# Fitting a minibinder to the β-sheet of NapD

How do you cover a β-sheet where greasy side chains lie among hydroxyl groups and charges? Burying hydrocarbon is favorable, but polar groups stripped of water need new partners. This is the problem posed by our target, the chaperone NapD from Rhodospirillales.

Target sequence: MPRAPEVHISSLVIQHSPDRTEAVREAANAVAGLEWCASENGKAVVTLVTASAAEVVDRIAQLNAVPGVHTTTMVYHHYEPADAIDAA

Starting 92-residue binder: MEKLLKELGIKGSIKKAGSRTLIPILLRKKGNLYLIQIVVRPSKKKEKPVTTKFNELNKDGGLNSITIEVYADSEEEIEKALKEIIKIFKNQ

Co-folded model of the target and the binder:
Amino acid sequence: MPRAPEVHISSLVIQHSPDRTEAVREAANAVAGLEWCASENGKAVVTLVTASAAEVVDRIAQLNAVPGVHTTTMVYHHYEPADAIDAA
Amino acid sequence: MEKLLKELGIKGSIKKAGSRTLIPILLRKKGNLYLIQIVVRPSKKKEKPVTTKFNELNKDGGLNSITIEVYADSEEEIEKALKEIIKIFKNQ
């Protein structure tokens, strides 16, 4: 009877100072649910898995606070019920 | 599949999450950097063509991005689609 929890799947592009790449990557990998996928020349693609849209906003705010990060842009977002074992 | 990206010398990653598999790759064409966000969805016997969605991130130092949705149910189908997408992108 309770709603199934949700999974939110996002892809983000981080624009950052190119000479800060390793520090930004380390900080990004410390953000819960976030994985560093690829980067080149101050532009990085990351994936983010969260339980709500509010958490997506919070994670973007964390990324924006990292020194050397200029922008964080969402380029894909999908949400769905989490694995529905309780459908019985 | 990561071996395929590495073998082709393509920067990218593969992430399975929920009902989706995300394959963000970076490709360079004529000096411009592009994000090709490949999103794999389960087929479930839906016979839909590949859906292409174009997103522009080219403002003031952004990168161009293209989102391509693919319906596939096996690693073999995903790899085939990936090779085809790369081939089409490089030929333009």

Each candidate mutates the template, meaning the best design so far. All structures, and all verdicts on binding, are computed rather than measured.

## The central strands and their neighbors

Is Q37V, in binder strand 3, an improvement over the starting template?

Result: Yes, a predicted improvement, and it becomes the template. Glutamine's hydrogen bond to target S11 gives way to packing, while binder L35 gains target V13 and K43. A shorter side chain may let the sheets settle together.

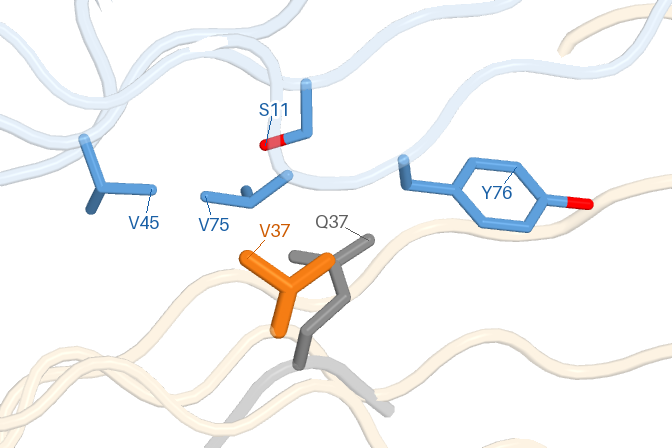
Q37V beside target S11 and V75, with the old side chain gray, the new orange and target residues blue. Throughout, dashed lines are the polar contacts of just the one model drawn; the text counts only contacts that most of the models share.

Do P24M in strand 2 and L63D in strand 6 strengthen or weaken the complex?

Result: They are predicted to weaken it greatly. Methionine keeps proline's target partners, C37, V45 and T47, but aspartate only grazes target K43, where leucine packed. Binder R20 and L22 also lose target I9. Either mutation could be responsible.

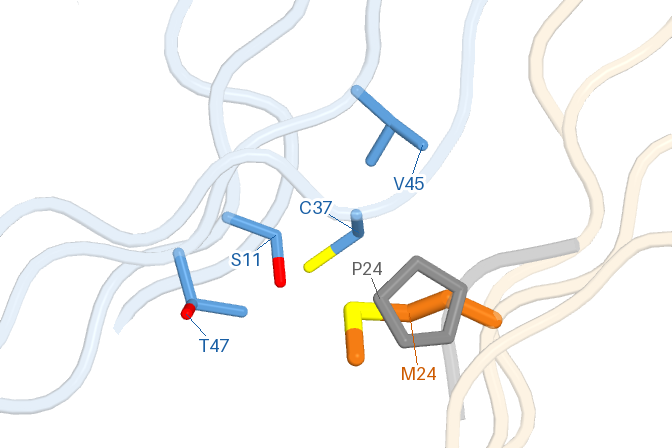
P24M near target C37, V45 and T47.

Does binding survive N58K and D60I in strand 5, with S65T in strand 6?

Result: Yes, predicted binding improves, and all three enter the template. Unlike aspartate, isoleucine rests on target V13, T73 and V75. Threonine firms up a glancing contact with V75, while position 58 stays unengaged. Covering this largely nonpolar patch plausibly helps, though no mutation is isolated.

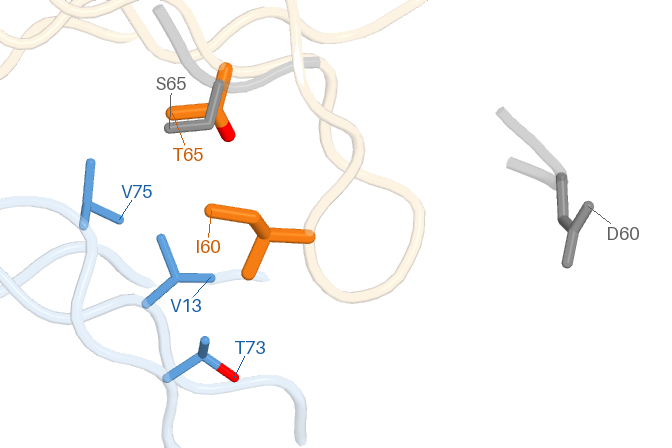
D60I and S65T near target V13, T73 and V75, with the old binder overlaid.

Is L33H in strand 3, with loop mutation G62L and neighboring L63Y, an improvement?

Result: No, a large predicted step backward. Histidine retains target E40, and L62 gains packing on target V13, Q15 and T73. Tyrosine trades packing on target V13 and K43 for a backbone hydrogen bond to K43. Losing that packing, or glycine's flexibility, may outweigh the gains.

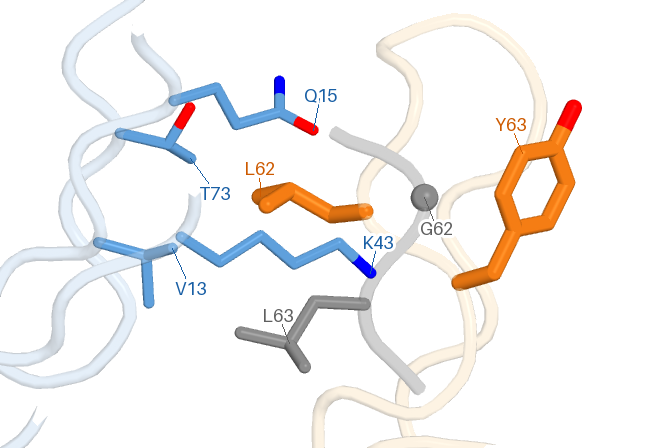
G62L and L63Y near target V13, Q15, K43 and T73.

Do P24M and L26W, both in strand 2, strengthen or weaken the complex?

Result: They weaken the modelled complex. Tryptophan adds target E40 to leucine's contacts, but methionine loses target C37, and binder L22 loses target S10 and T47. Extra bulk may disturb the strand's fit.

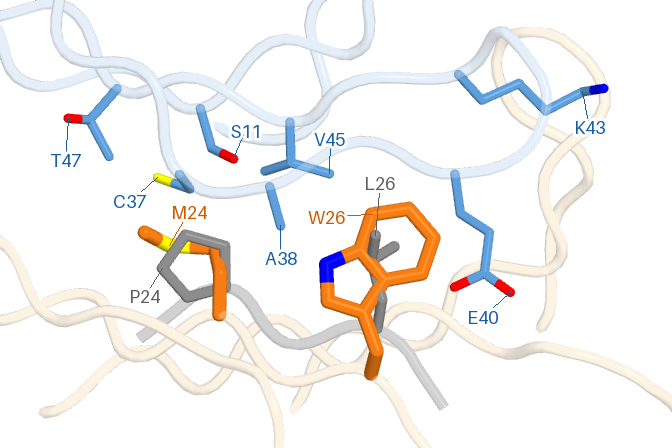
P24M and L26W near target C37, A38, E40 and V45.

## The loops and flanking strands

Does binding survive the loop mutations K11E and G61N intact?

Result: No, it is predicted to weaken. Asparagine adds hydrogen bonds to target T71 and T73. Glutamate keeps the bond to target S39's backbone but forfeits lysine's salt bridge with target E40, so like charges may be the trouble.

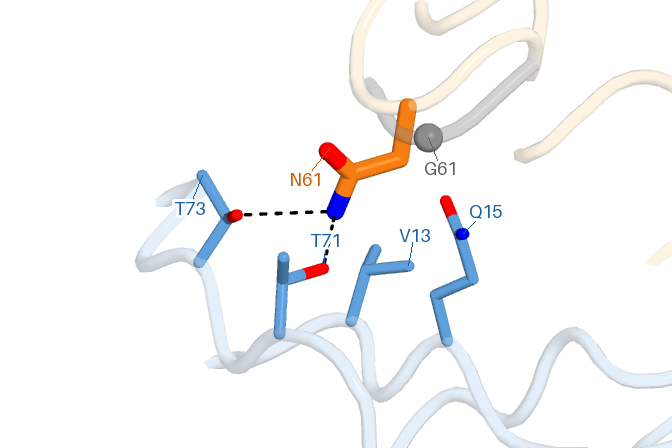
G61N near target T71 and T73.

Is R20Y in strand 2, paired with G62W, an improvement?

Result: No, expected binding is far worse, and no reliable pose emerges. Arginine had hydrogen-bonded to target Y76 and H78, while glycine only brushed target Q15 and K43. Rigid rings might fit poorly at either site.

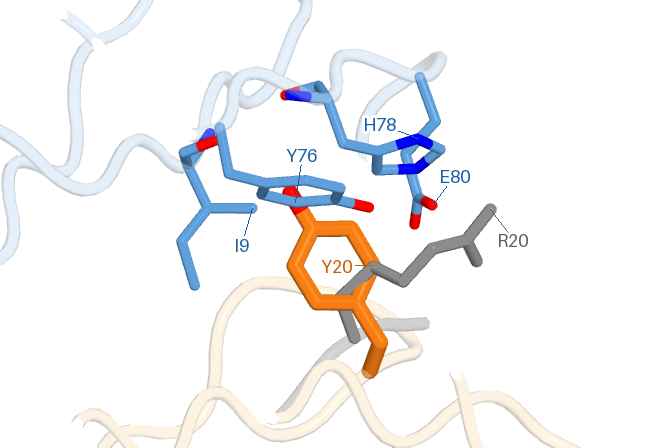
R20Y overlaid on the template's pose, near target I9, Y76 and H78.

Do A17V, L35Y and T65V, in strands 1, 3 and 6, strengthen or weaken the complex?

Result: They sharply weaken predicted binding. Both valines keep the earlier partners, and tyrosine reaches beyond target V45 to V13 and V75. However, binder K15 and L22 lose target T47, suggesting that added bulk unseats other contacts.

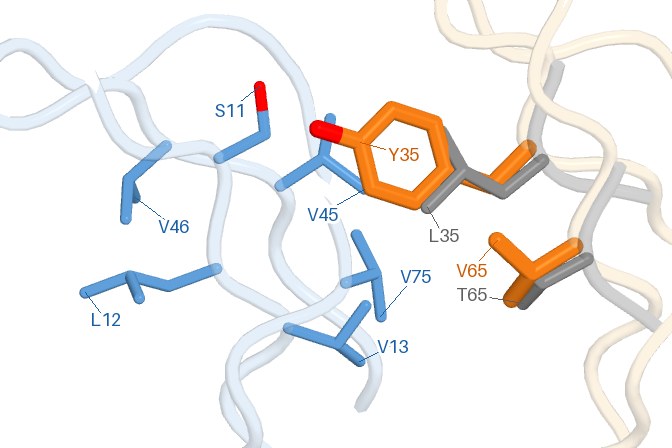
L35Y and T65V near target V13, V45 and V75.

Does binding survive K15F in strand 1 together with L63I?

Result: No, computed binding falls steeply, leaving the binder's placement uncertain. Lysine had paired with target E35 and lain against T47 and V49; phenylalanine cannot supply that charge. Isoleucine's branching might also disturb leucine's former fit against target V13 and K43.

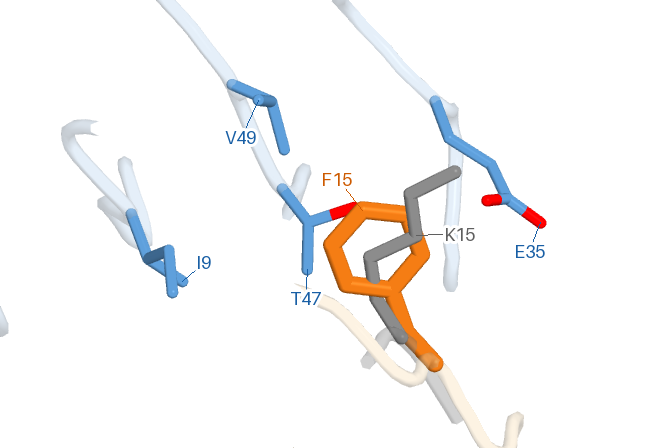
K15F near target E35, T47 and V49.

Is I60D, with loop mutations S19N and K44E, an improvement?

Result: No, a major predicted setback. Asparagine keeps the backbone hydrogen bond to target E80 but loses serine's additional one, and position 44 remains unengaged. Aspartate abandons target V13, T73 and V75, plausibly because its charge prefers water.

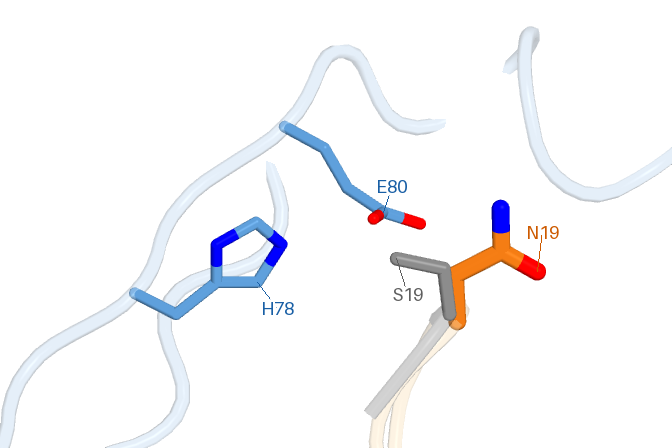
S19N near target H78 and E80.

Does R28L, in strand 2, strengthen or weaken the complex?

Result: Neither, as modelled, so the template stays. The salt bridge to target E40 disappears, and leucine finds no lasting partner. That bridge seems dispensable, perhaps because binder K11 also pairs with E40.

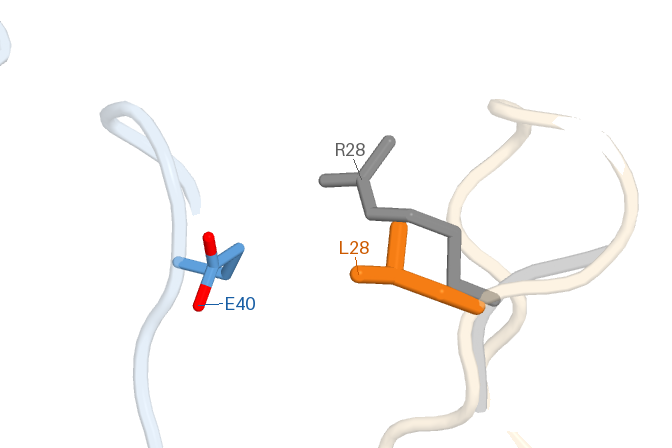
R28L near target E40.

Does binding survive K11E, A17D and R20M intact?

Result: No, predicted binding weakens greatly, and the binder docks differently. Position 11 moves from target S39 and E40 to Y76 and H78, formerly arginine's partners. Methionine lands on target V45, and position 17 leaves target I9 and V49 for a salt bridge with K43. Attractive new contacts need not mean a better complex.

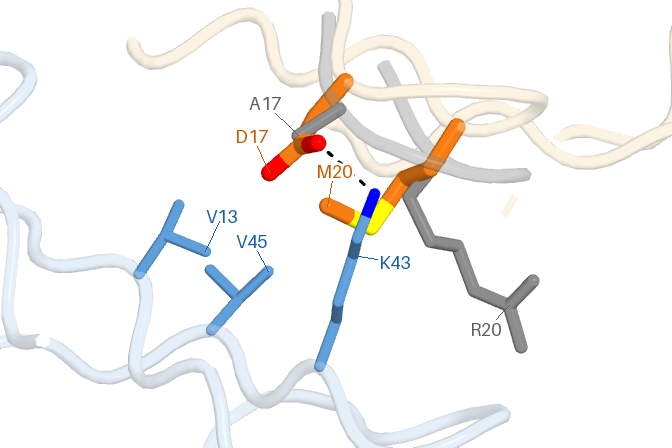
A17D and R20M near target V13, K43 and V45, with the old binder overlaid.

## Across the face of the sheet

Is L26P with R28I an improvement?

Result: No, the prediction is far worse, with no dependable pose. Leucine had covered target A38, S39 and V45. Since arginine's bridge to target E40 was dispensable, suspicion falls on proline, which lacks the backbone NH used in strand pairing.

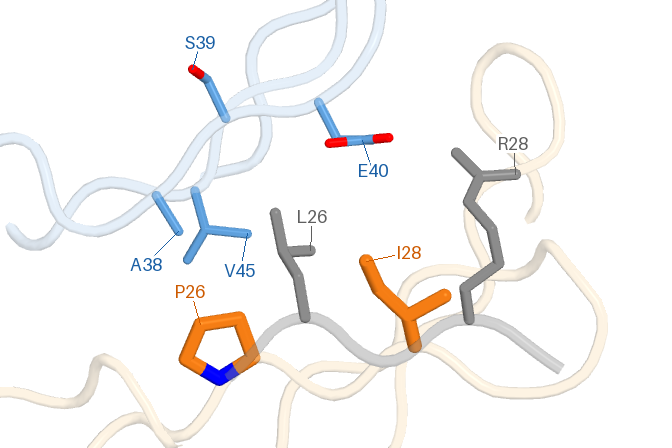
L26P and R28I near target A38, S39, E40 and V45.

Does P24N strengthen or weaken the complex?

Result: Neither; predicted binding is similar, and proline stays. Asparagine keeps target C37 and V45, loses T47 and hydrogen-bonds to S11. The polar gain may offset lost packing.

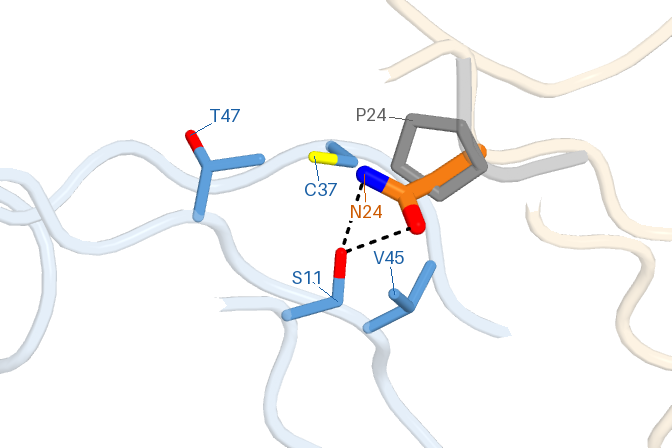
P24N near target S11, C37, V45 and T47.

Does binding survive A17L intact?

Result: No, it is expected to weaken. Like alanine, leucine touches target I9 and V49, but binder K15, R20 and L22 lose target V49, I9 and S10, respectively. The larger residue probably props its neighbors away.

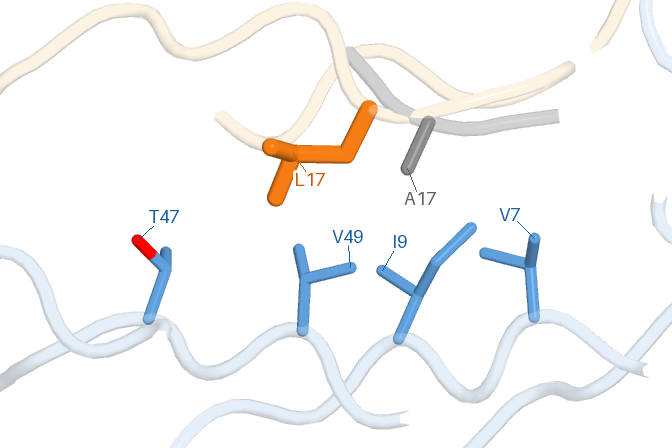
A17L near target I9 and V49.

Is V37N an improvement over the template?

Result: No, it is predicted to be on par, and valine stays. Asparagine retains target V75 and adds a hydrogen bond to target S11, while binder T65 loses V75. The bond may merely repay the cost of burying an amide.

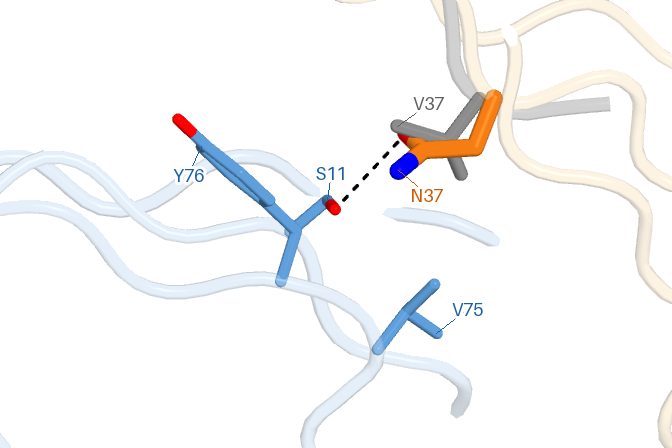
V37N near target S11, V75 and Y76.

Does A17D alone strengthen or weaken the complex?

Result: It severely weakens predicted binding, and no convincing arrangement appears. Alanine had nestled against target I9 and V49, hydrocarbons that probably cannot compensate a carboxylate for losing its water.

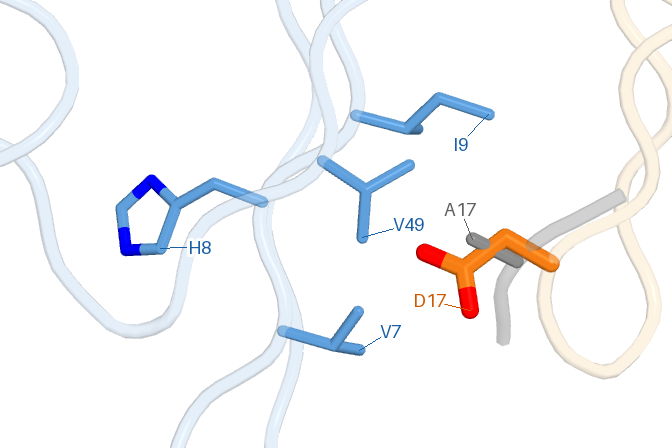
A17D overlaid on the template's pose, near target I9 and V49.

Does binding survive V37N combined with T52Y in strand 4?

Result: Yes, predicted binding improves, and both enter the template. Asparagine again bonds to target S11 and keeps V75. Since V37N alone was neutral, T52Y appears to make the difference, alone or in combination. Neither threonine nor tyrosine steadily touches NapD, so the contacts leave this gain unexplained.

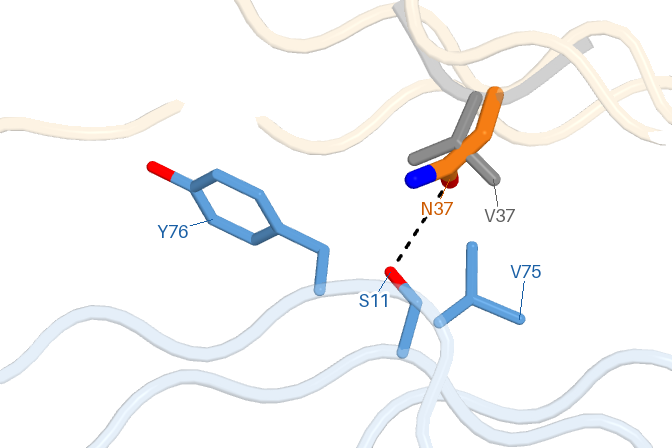
V37N beside target S11, V75 and Y76.

Is loop mutation G12A, with S19N and I60D, an improvement?

Result: No, a large predicted decline. Alanine, like glycine, only skims the target, but adjacent binder K11 loses target S39 and E40. Asparagine drops a hydrogen bond to target E80, and aspartate now stays against target T73 and V75, possibly burying charge. Any of these could contribute.

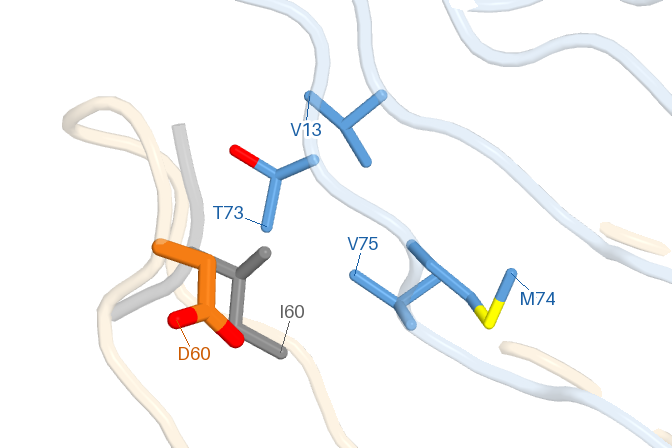
I60D near target V13, T73 and V75.

## The whole interface

The best design carries Q37N, T52Y, N58K, D60I and S65T. It is predicted to bind far better than the start, with a confidently modelled interface.

Final sequence: MEKLLKELGIKGSIKKAGSRTLIPILLRKKGNLYLINIVVRPSKKKEKPVTYKFNELKKIGGLNTITIEVYADSEEEIEKALKEIIKIFKNQ

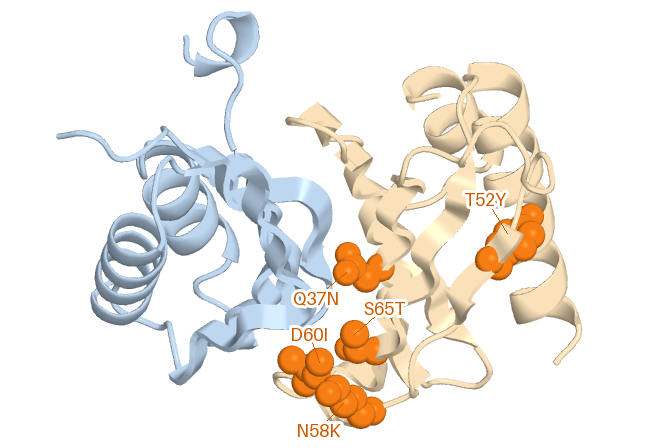
The final complex, with target pale blue, binder pale orange and side chains differing from the start as orange spheres.

What, then, does NapD want? The predictions favor compact nonpolar coverage: binder L22, L26 and L35 over target I9 and V45, I60 on target T73 and V75, and L63 against target V13 and K43. Binder position 17 favors little alanine, 24 accepts proline or asparagine, and 37 suits valine or asparagine. Y52 appears helpful alongside N37, without steady target contact.

Around that center, the favored designs keep polar partners: binder K11 with target E40, K15 with target E35, S19 with target E80, and R20 with target Y76 and H78. These were only mutated in combinations, so their individual worth is uncertain, whereas binder R28 looks replaceable.

The predictions argue most directly against bulk or negative charge at binder position 17. More tentatively, they discourage acids at 11, 60 and 63, proline at 26, and large side chains that gain contacts at their neighbors' expense.